User: The target is a YbaK/aminoacyl-tRNA synthetase-associated domain-containing protein: MPTTFKTRVTELLDSKGIKYRLLSHDKEVFTCEEAAKIRGVVLEEMVKCILLIDKDNKYVLAALLADKKLDPRKAAESAGTKRLSFATKEQIKEVLGYTMGAVPPFVFDADVKVVFDDEVIKKERISISSGDTRSGLELSPKDLIGLIKPIRGDIKKD

The starting design is an 80-residue minibinder: GKKMTREQIKKLIEIAKLVSPGVPDWDQYEDEIIEEIVKLEDRKEALKYLEEFIKKFSLEEITEEIIKKLNEKINKYLEE

The predicted pose of the binder on its target:
């Protein structure tokens, strides 16, 4: 197994003794569908993260299952703001340090509220981005929530 | 009136997906695109909105050739 792959996310998980399975591959992937196929996981257990911004330039990072659509109005309600718009690829890179399409639910060095959809929390196992386009991480949502301590709510479109 | 119906807007989004320069998860954005375009006064504004959306949300660098292809296909649809 490769021993040289690491990201800020894997370093954090390792430092906390949190178990995860690395799902690495040579090809860069940028969509949930590509990632699910190459990693051998299903969209219903994959977490996608979407960066949103309000009128006051406050950021919200929304995490939900990849087979669902985000409802920005519900995310705004959970985050305690009125209206959220999608952040651009440039904002994602500048604020979070991630490439669009490879965003984990971890925020370093930025003031960003993190909101998890309730369905994520109910899964036994999930996969997330590692923060790198060539790997994902499979782990328990309980461990993830204990570390991140996100706002919880129903943020998906019905 | 040159205002677009929701059905016409959905068709424009279909065309944009075919030309798609690498926007991840088009489905996630579709409802927001429809809600914004339906507010616009005419088809030129709608086309400009789609061009700017692709520039902002595509993972690939957008060339003038891609934009020209988008414009060509959309204008052809609207003429029919």
């Amino acid at each position: 197994m490769p021993t040289t792959f690491k990201t800020r996310v894997t370093e954090l998980l390792d430092s906390k003794g949190i178990k995860y399975r690395l799902l690495s591959h040579d090809k860069e992937v940028f969509t949930c569908e590509e990632a699910a196929k190459i990693r051998g996981v299903v969209l219903e257990e994959m977490v996608k993260c979407i960066l949103l911004i309000d009128k006051d330039n406050k950021y919200v990072l929304a995490a939900l299952l990849a087979d669902k659509k985000l409802d920005p109005r519900k995310a705004a309600e959970s985050a305690g703001t009125k209206r959220l718009s999608f952040a651009t690829k440039e904002q994602i890179k500048e604020v979070l340090g991630y490439t669009m399409g490879a965003v984990p639910p971890f925020v370093f060095d930025a003031d960003v509220k993190v909101v998890f959809d309730d369905e994520v929390i109910k899964k036994e196992r999930i996969s997330i981005s590692s923060g790198d386009t060539r790997s994902g991480l499979e782990l328990s949502p309980k461990d993830l929530i204990g570390l991140i301590k996100p706002i919880r709510g129903d943020i998906k479109k019905d | 009136g040159k205002k677009m119906t929701r059905e016409q807007i959905k068709k424009l989004i279909e065309i944009a997906k075919l030309v798609s320069p690498g926007v991840p998860d088009w489905d996630q954005y579709e409802d927001e695109i429809i809600e914004e375009i339906v507010k616009l006064e005419d088809r030129k504004e709608a086309l400009k909105y789609l061009e700017e959306f692709i520039k902002k949300f595509s993972l690939e660098e957008i060339t003038e050739e891609i934009i020209k292809k988008l414009n060509e296909k959309i204008n052809k649809y609207l003429e029919e």

Where do they meet?

Model: The binder's second and third helices and nearby loops cover the target's hydrophobic F30, I50, F86 and M100, along with positively charged residues including K48, K69, K89 and K157. All structures and outcomes here come from computer predictions of the interface, with nothing measured in a lab.

User: The first trial is L59->A in the binder. What happens?

Model: L59 sits in a loop, against the target's F30 and M100. The change brings a large predicted gain and is kept. A59 touches only F30, but binder F57 now reaches target M100, binder P24 meets target G101, and binder E60 forms a backbone hydrogen bond with target K89. The smaller side chain may let its neighbours settle closer.

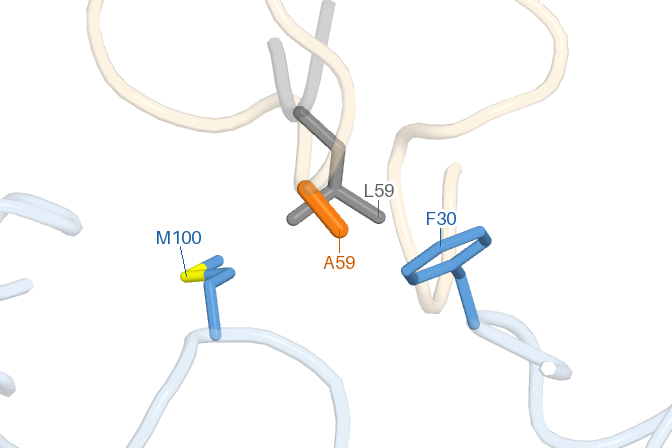
L59->A beside target F30 and M100, with the old side chain gray, the new one orange and target residues blue. Here and below, any dashes link polar atoms that lie close in one sampled model; the text follows the consensus of the predictions, so the two can differ.

User: What about Q28->D on top of that?

Model: Q28, in helix 2, rests against target I50, K69, L70 and F86 and hydrogen-bonds to the L70 backbone. Predicted affinity increases, making this the best design so far. D28 keeps the I50 contact and the hydrogen bond, and takes over a salt bridge to target K48 from binder D25, which now touches I50. Position 28 may be the better place to pair with that lysine.

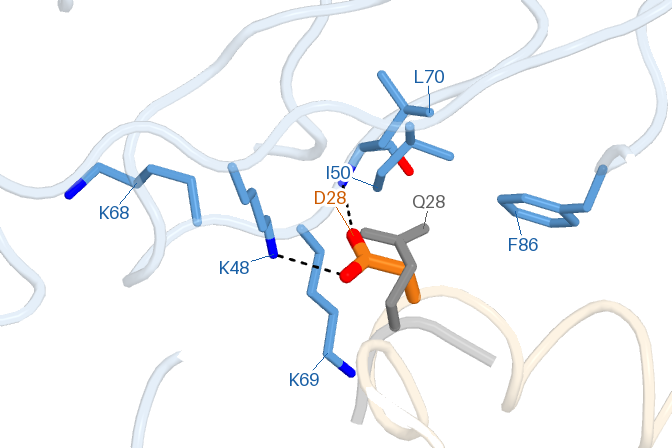
Q28->D with target K48, I50, K69, L70 and F86.

User: How does P24->Q fare?

Model: This loop proline lies against target M100 and G101. Computed binding goes down, so proline stays. Q24 instead touches target C32 and forms a backbone hydrogen bond with it, while binder D25 trades target I50 for K48. The new polar contacts apparently fail to replace proline's fit and rigidity.

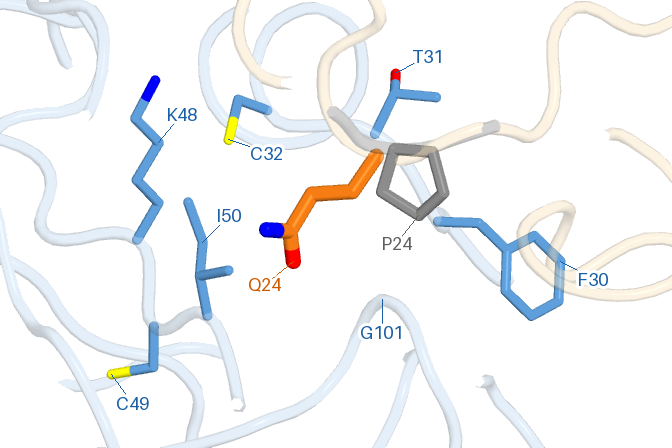
P24->Q with target residues including C32, K48, I50 and G101.

User: And D25->N together with E32->A?

Model: Loop residue D25 touches target I50, and E32 in helix 2 touches target F86. The pair is predicted to strengthen binding, and both changes carry forward. Each new residue keeps the same partner. Removing charge beside hydrophobic groups may make it cheaper to shed water, though neither change can be credited alone.

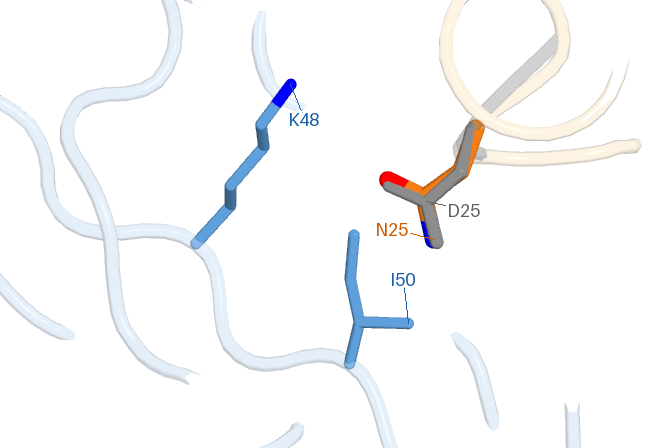
D25->N near target K48 and I50.

User: What do A32->P and E36->W do?

Model: Both are in helix 2, where A32 contacts target F86 and E36 just grazes target R83. The result is a predicted loss, and the pair is dropped. P32 still meets F86, while W36 finds no lasting partner. Proline may strain the helix, but its effect is not separated from the tryptophan's.

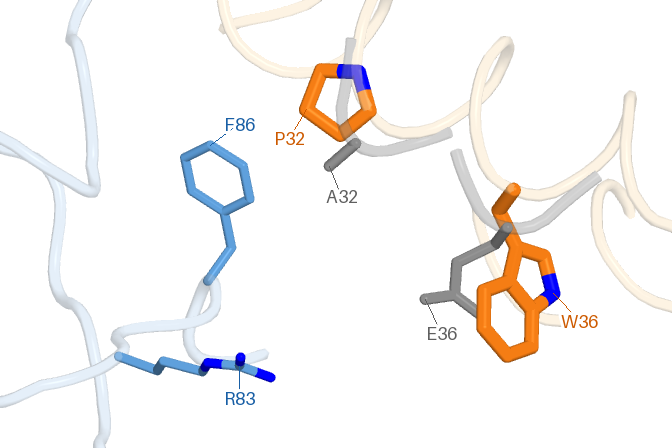
A32->P and E36->W with target R83 and F86.

User: What about S20->A with V38->A?

Model: Neither S20, in a loop, nor V38, in helix 2, touches the target consistently. Computed binding goes up, and this becomes the best design so far. The alanines make no steady contact either, although binder A59 now reaches target M100. A subtle adjustment of the fold is possible, but the contacts give no direct explanation.

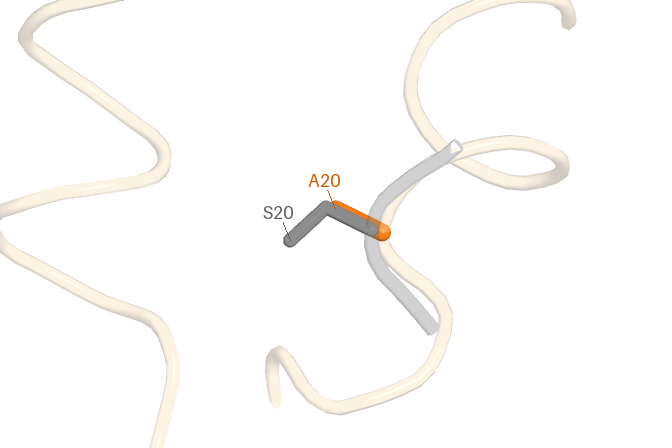
S20->A, with no target residue near enough to draw.

User: How does the charge reversal E30->K turn out?

Model: E30, in helix 2, forms a salt bridge with target K69. Predicted affinity is essentially unchanged, and E30 stays. K30 has no stable target contact, so the bridge seems to contribute little, as is common for charge pairs exposed to water.

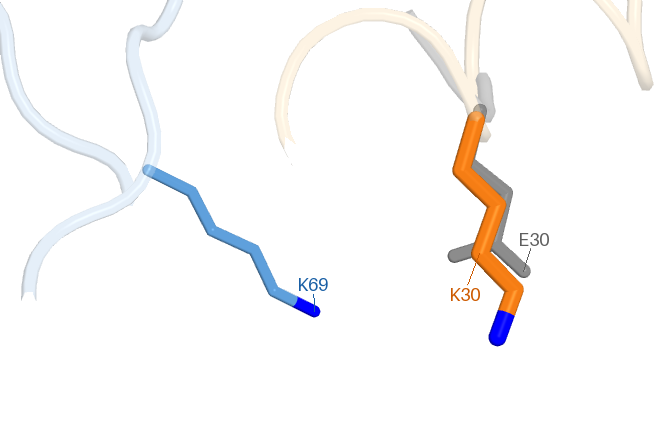
E30->K beside target K69.

User: What happens with A59->L and E60->K?

Model: In this loop, A59 touches target F30 and M100, while E60 lies against F30 and near the like-charged target E34. Computed binding drops sharply, so neither is kept. L59 has the same partners as alanine, K60 only brushes target K89, and binder P24 and N25 lose target G101 and I50 respectively. Leucine's bulk may hold the binder away, consistent with the first trial, though K60 could contribute.

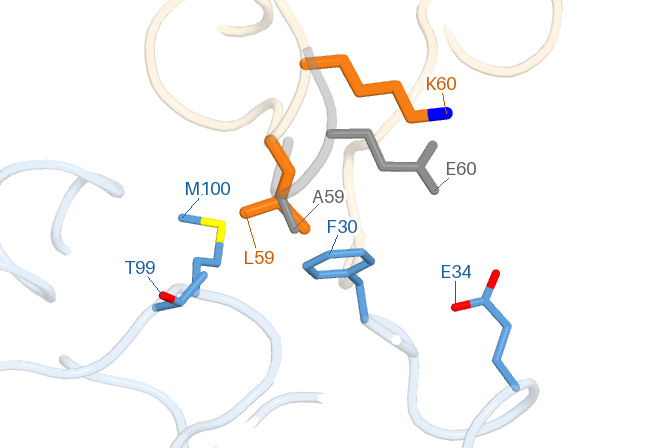
A59->L and E60->K with target F30, E34, T99 and M100.

User: And D28->L with E35->D?

Model: D28 pairs with target K48, touches I50 and hydrogen-bonds to the L70 backbone; E35, further along helix 2, has no regular partner. The predicted loss is large, and the pair is discarded. The binder can no longer be placed reliably, so new contacts cannot be read. Losing D28's polar interactions is the likelier cause, although the trial does not isolate it.

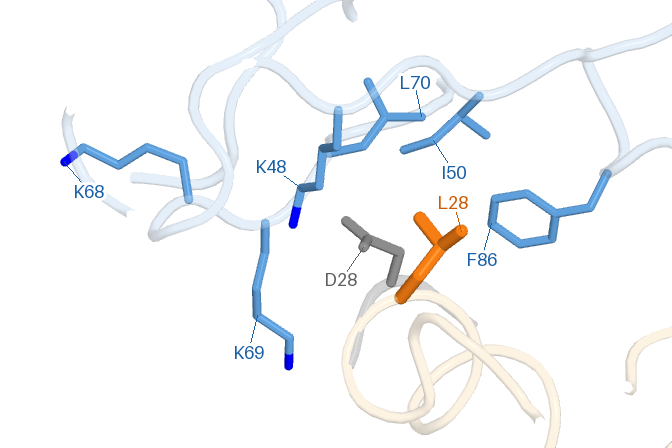
D28->L with target K48, I50, K69, L70 and F86.

User: What comes of N25->L plus S58->K?

Model: Both are loop residues: N25 touches target I50, and S58 makes a backbone hydrogen bond to target K89. Predicted affinity decreases greatly, and the best design so far stands. Both interactions survive, so the contacts do not explain the result. Asparagine or serine may support a loop shape that its replacement disfavours.

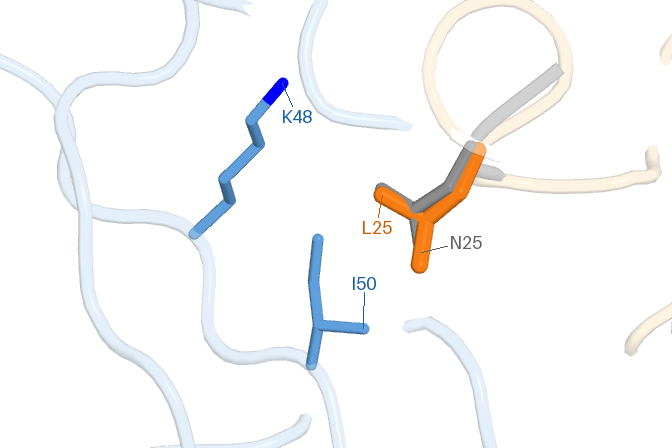
N25->L near target K48 and I50.

User: How about F57->Y and A59->Q?

Model: F57, in helix 3, nestles against target F86, A87, T88 and M100, and A59 touches target F30 and M100. Together the changes are predicted to weaken binding greatly, and are left out. Y57 adds a hydrogen bond to the F86 backbone and Q59 reaches target T99, but both lose M100, and binder E60 leaves F30. Larger, more polar groups probably fit this hydrophobic patch poorly.

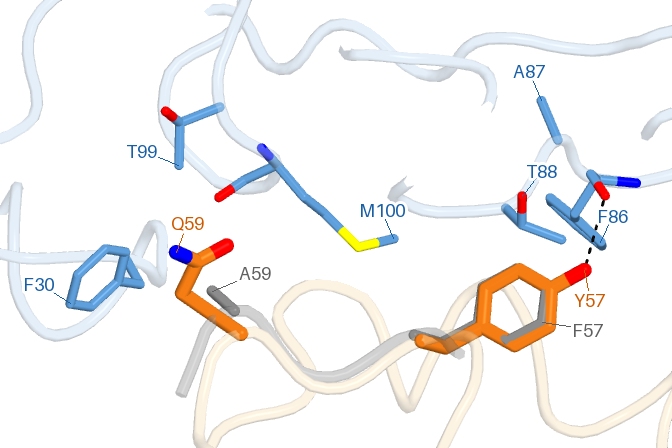
F57->Y and A59->Q with target F30, F86, A87, T88, T99 and M100.

User: What does Y29->D with E35->V do?

Model: In helix 2, Y29 leans on target F86, while E35 makes no steady contact. Computed binding falls steeply, and neither change is adopted. Neither new residue holds on to the target, and the binder shifts: its P24 and N25 leave target M100, G101 and I50 for F86. This suggests that the tyrosine helps set the binder's position.

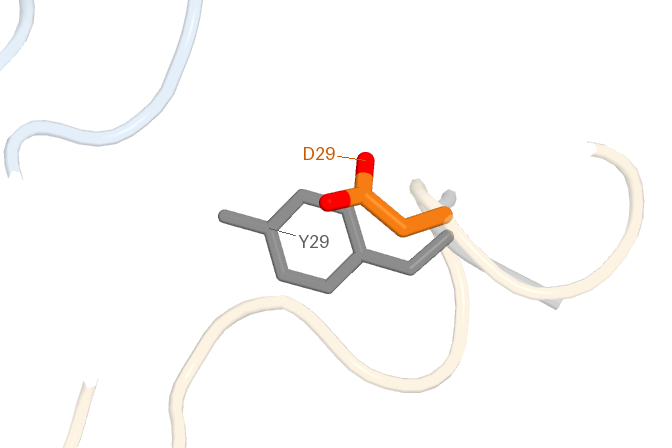
Y29->D, with the old binder overlaid on the new pose and no target residue close enough to draw.

User: And P24->K?

Model: P24 rests on target M100 and G101. This trial gives a large predicted loss, so proline remains. K24 lies against target F30, T31 and C32 instead. Like glutamine, lysine gives up proline's partners, suggesting that a compact, rigid residue suits this loop better than a long, flexible one.

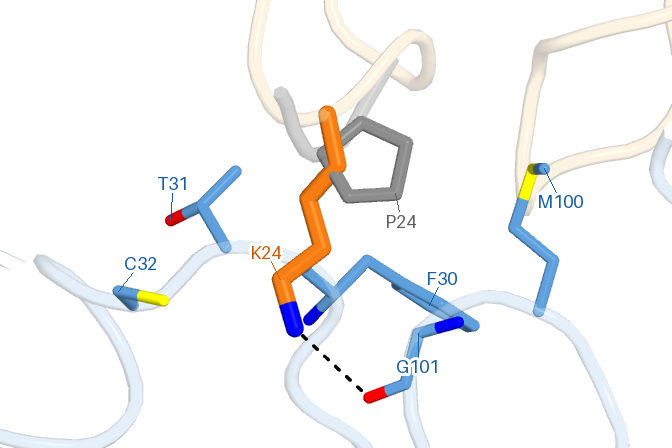
P24->K with target F30, T31, C32, M100 and G101.

User: What about Y29->D alone?

Model: This replaces the ring touching target F86 while leaving binder E35 intact. Predicted affinity decreases sharply, and the change is rejected. D29 loses hold of the target, and the binder shifts as it does in the paired trial. Y29->D is therefore enough to cause that shift, probably because a short, charged group cannot replace the ring's hydrophobic contact.

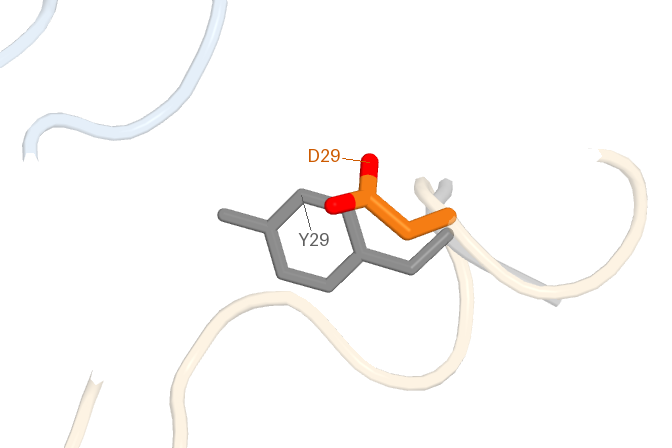
Y29->D alone, with the old binder superimposed on the new pose and no target residue within drawing range.

User: How does Y29->L compare with the best design so far?

Model: Here the tyrosine against target F86 gives way to a branched hydrophobic residue. The change is predicted to weaken binding, so Y29 stays. L29 still touches F86, and the loss is smaller than with aspartate. Hydrophobicity seems to preserve part of the interaction, with an aromatic ring fitting better.

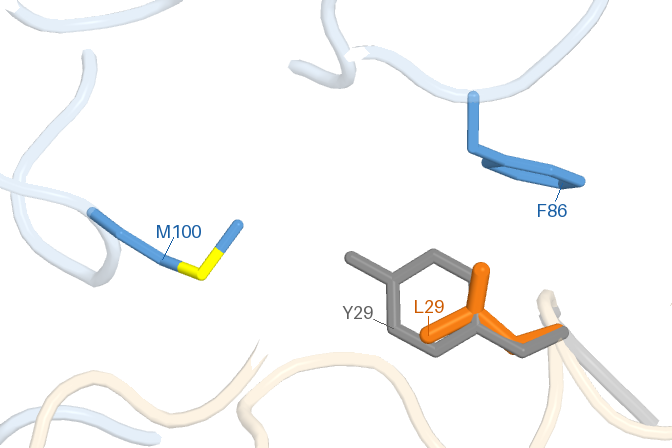
Y29->L beside target F86 and M100.

User: What does K55->E do?

Model: K55, in helix 3, hydrogen-bonds through its backbone to target K89. Computed binding stays about level, and K55 is retained. E55 makes the same bond, which presumably depends little on the side chain.

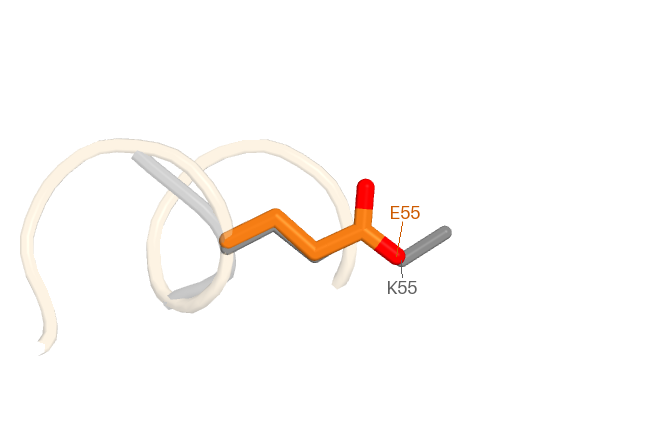
K55->E, with no target residue near enough to show.

User: And D28->Y combined with Y29->K?

Model: D28 engages target K48, I50 and the L70 backbone, while Y29 contacts target F86. A large predicted loss follows, and both changes are dropped. The binder's placement is too uncertain to assign contacts. Removing an acid beside K48 and a ring beside F86 could each be responsible.

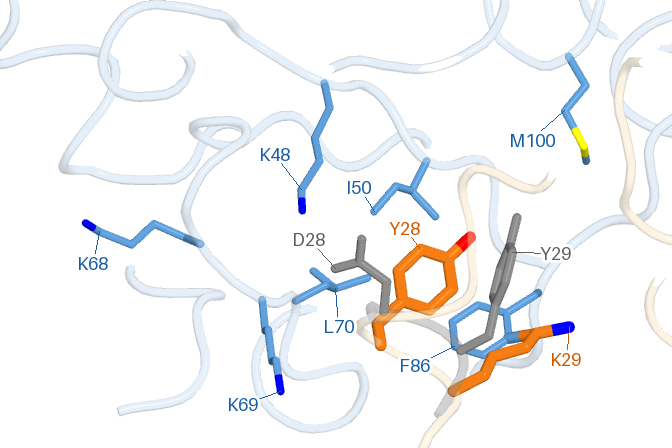
D28->Y and Y29->K with target residues including K48, I50, L70 and F86.

User: Which design is best overall?

Model: The one from the sixth trial, carrying S20->A, D25->N, Q28->D, E32->A, V38->A and L59->A: GKKMTREQIKKLIEIAKLVAPGVPNWDDYEDAIIEEIAKLEDRKEALKYLEEFIKKFSAEEITEEIIKKLNEKINKYLEE

Its predicted binding is far stronger than the starting design's, and its interface is modelled with confidence.

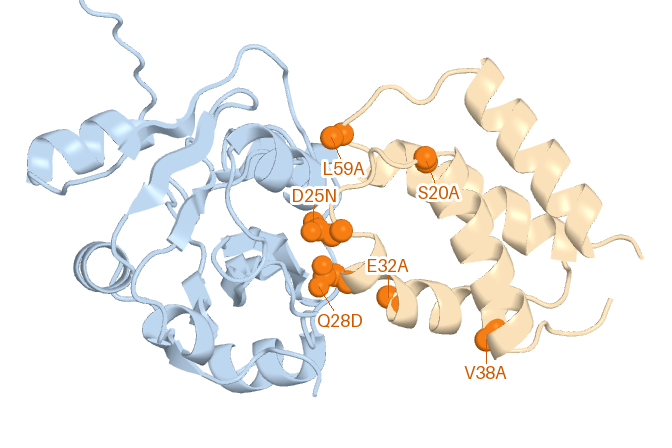
The final complex, with the target pale blue, the binder pale orange and side chains that differ from the start as orange spheres.

User: So what does this target want from a binder?

Model: The predictions favour closely fitted hydrophobic contacts: an aromatic ring at binder position 29 against target F86, proline at 24 against target M100 and G101, and a small alanine at 59 against target F30 and M100. Binder F57 spans target F86, A87, T88 and M100, though its only replacement comes in a pair. At binder position 28 they favour aspartate, which pairs with target K48 and hydrogen-bonds to the L70 backbone. Neutral N25 and A32 in the binder are favoured together, as are A20 and A38 away from the contact surface.

Binder residues 55, 56 and 58 hold target K89 through their backbones, and charge reversal at binder 55 or 30 makes little predicted difference. The predictions argue against long polar residues at binder position 24, bulk at 59 and loss of the ring at 29. On the weaker evidence of paired changes, they also discourage large hydrophobic residues at 28, proline at 32 with tryptophan at 36, and leucine at 25 with lysine at 58.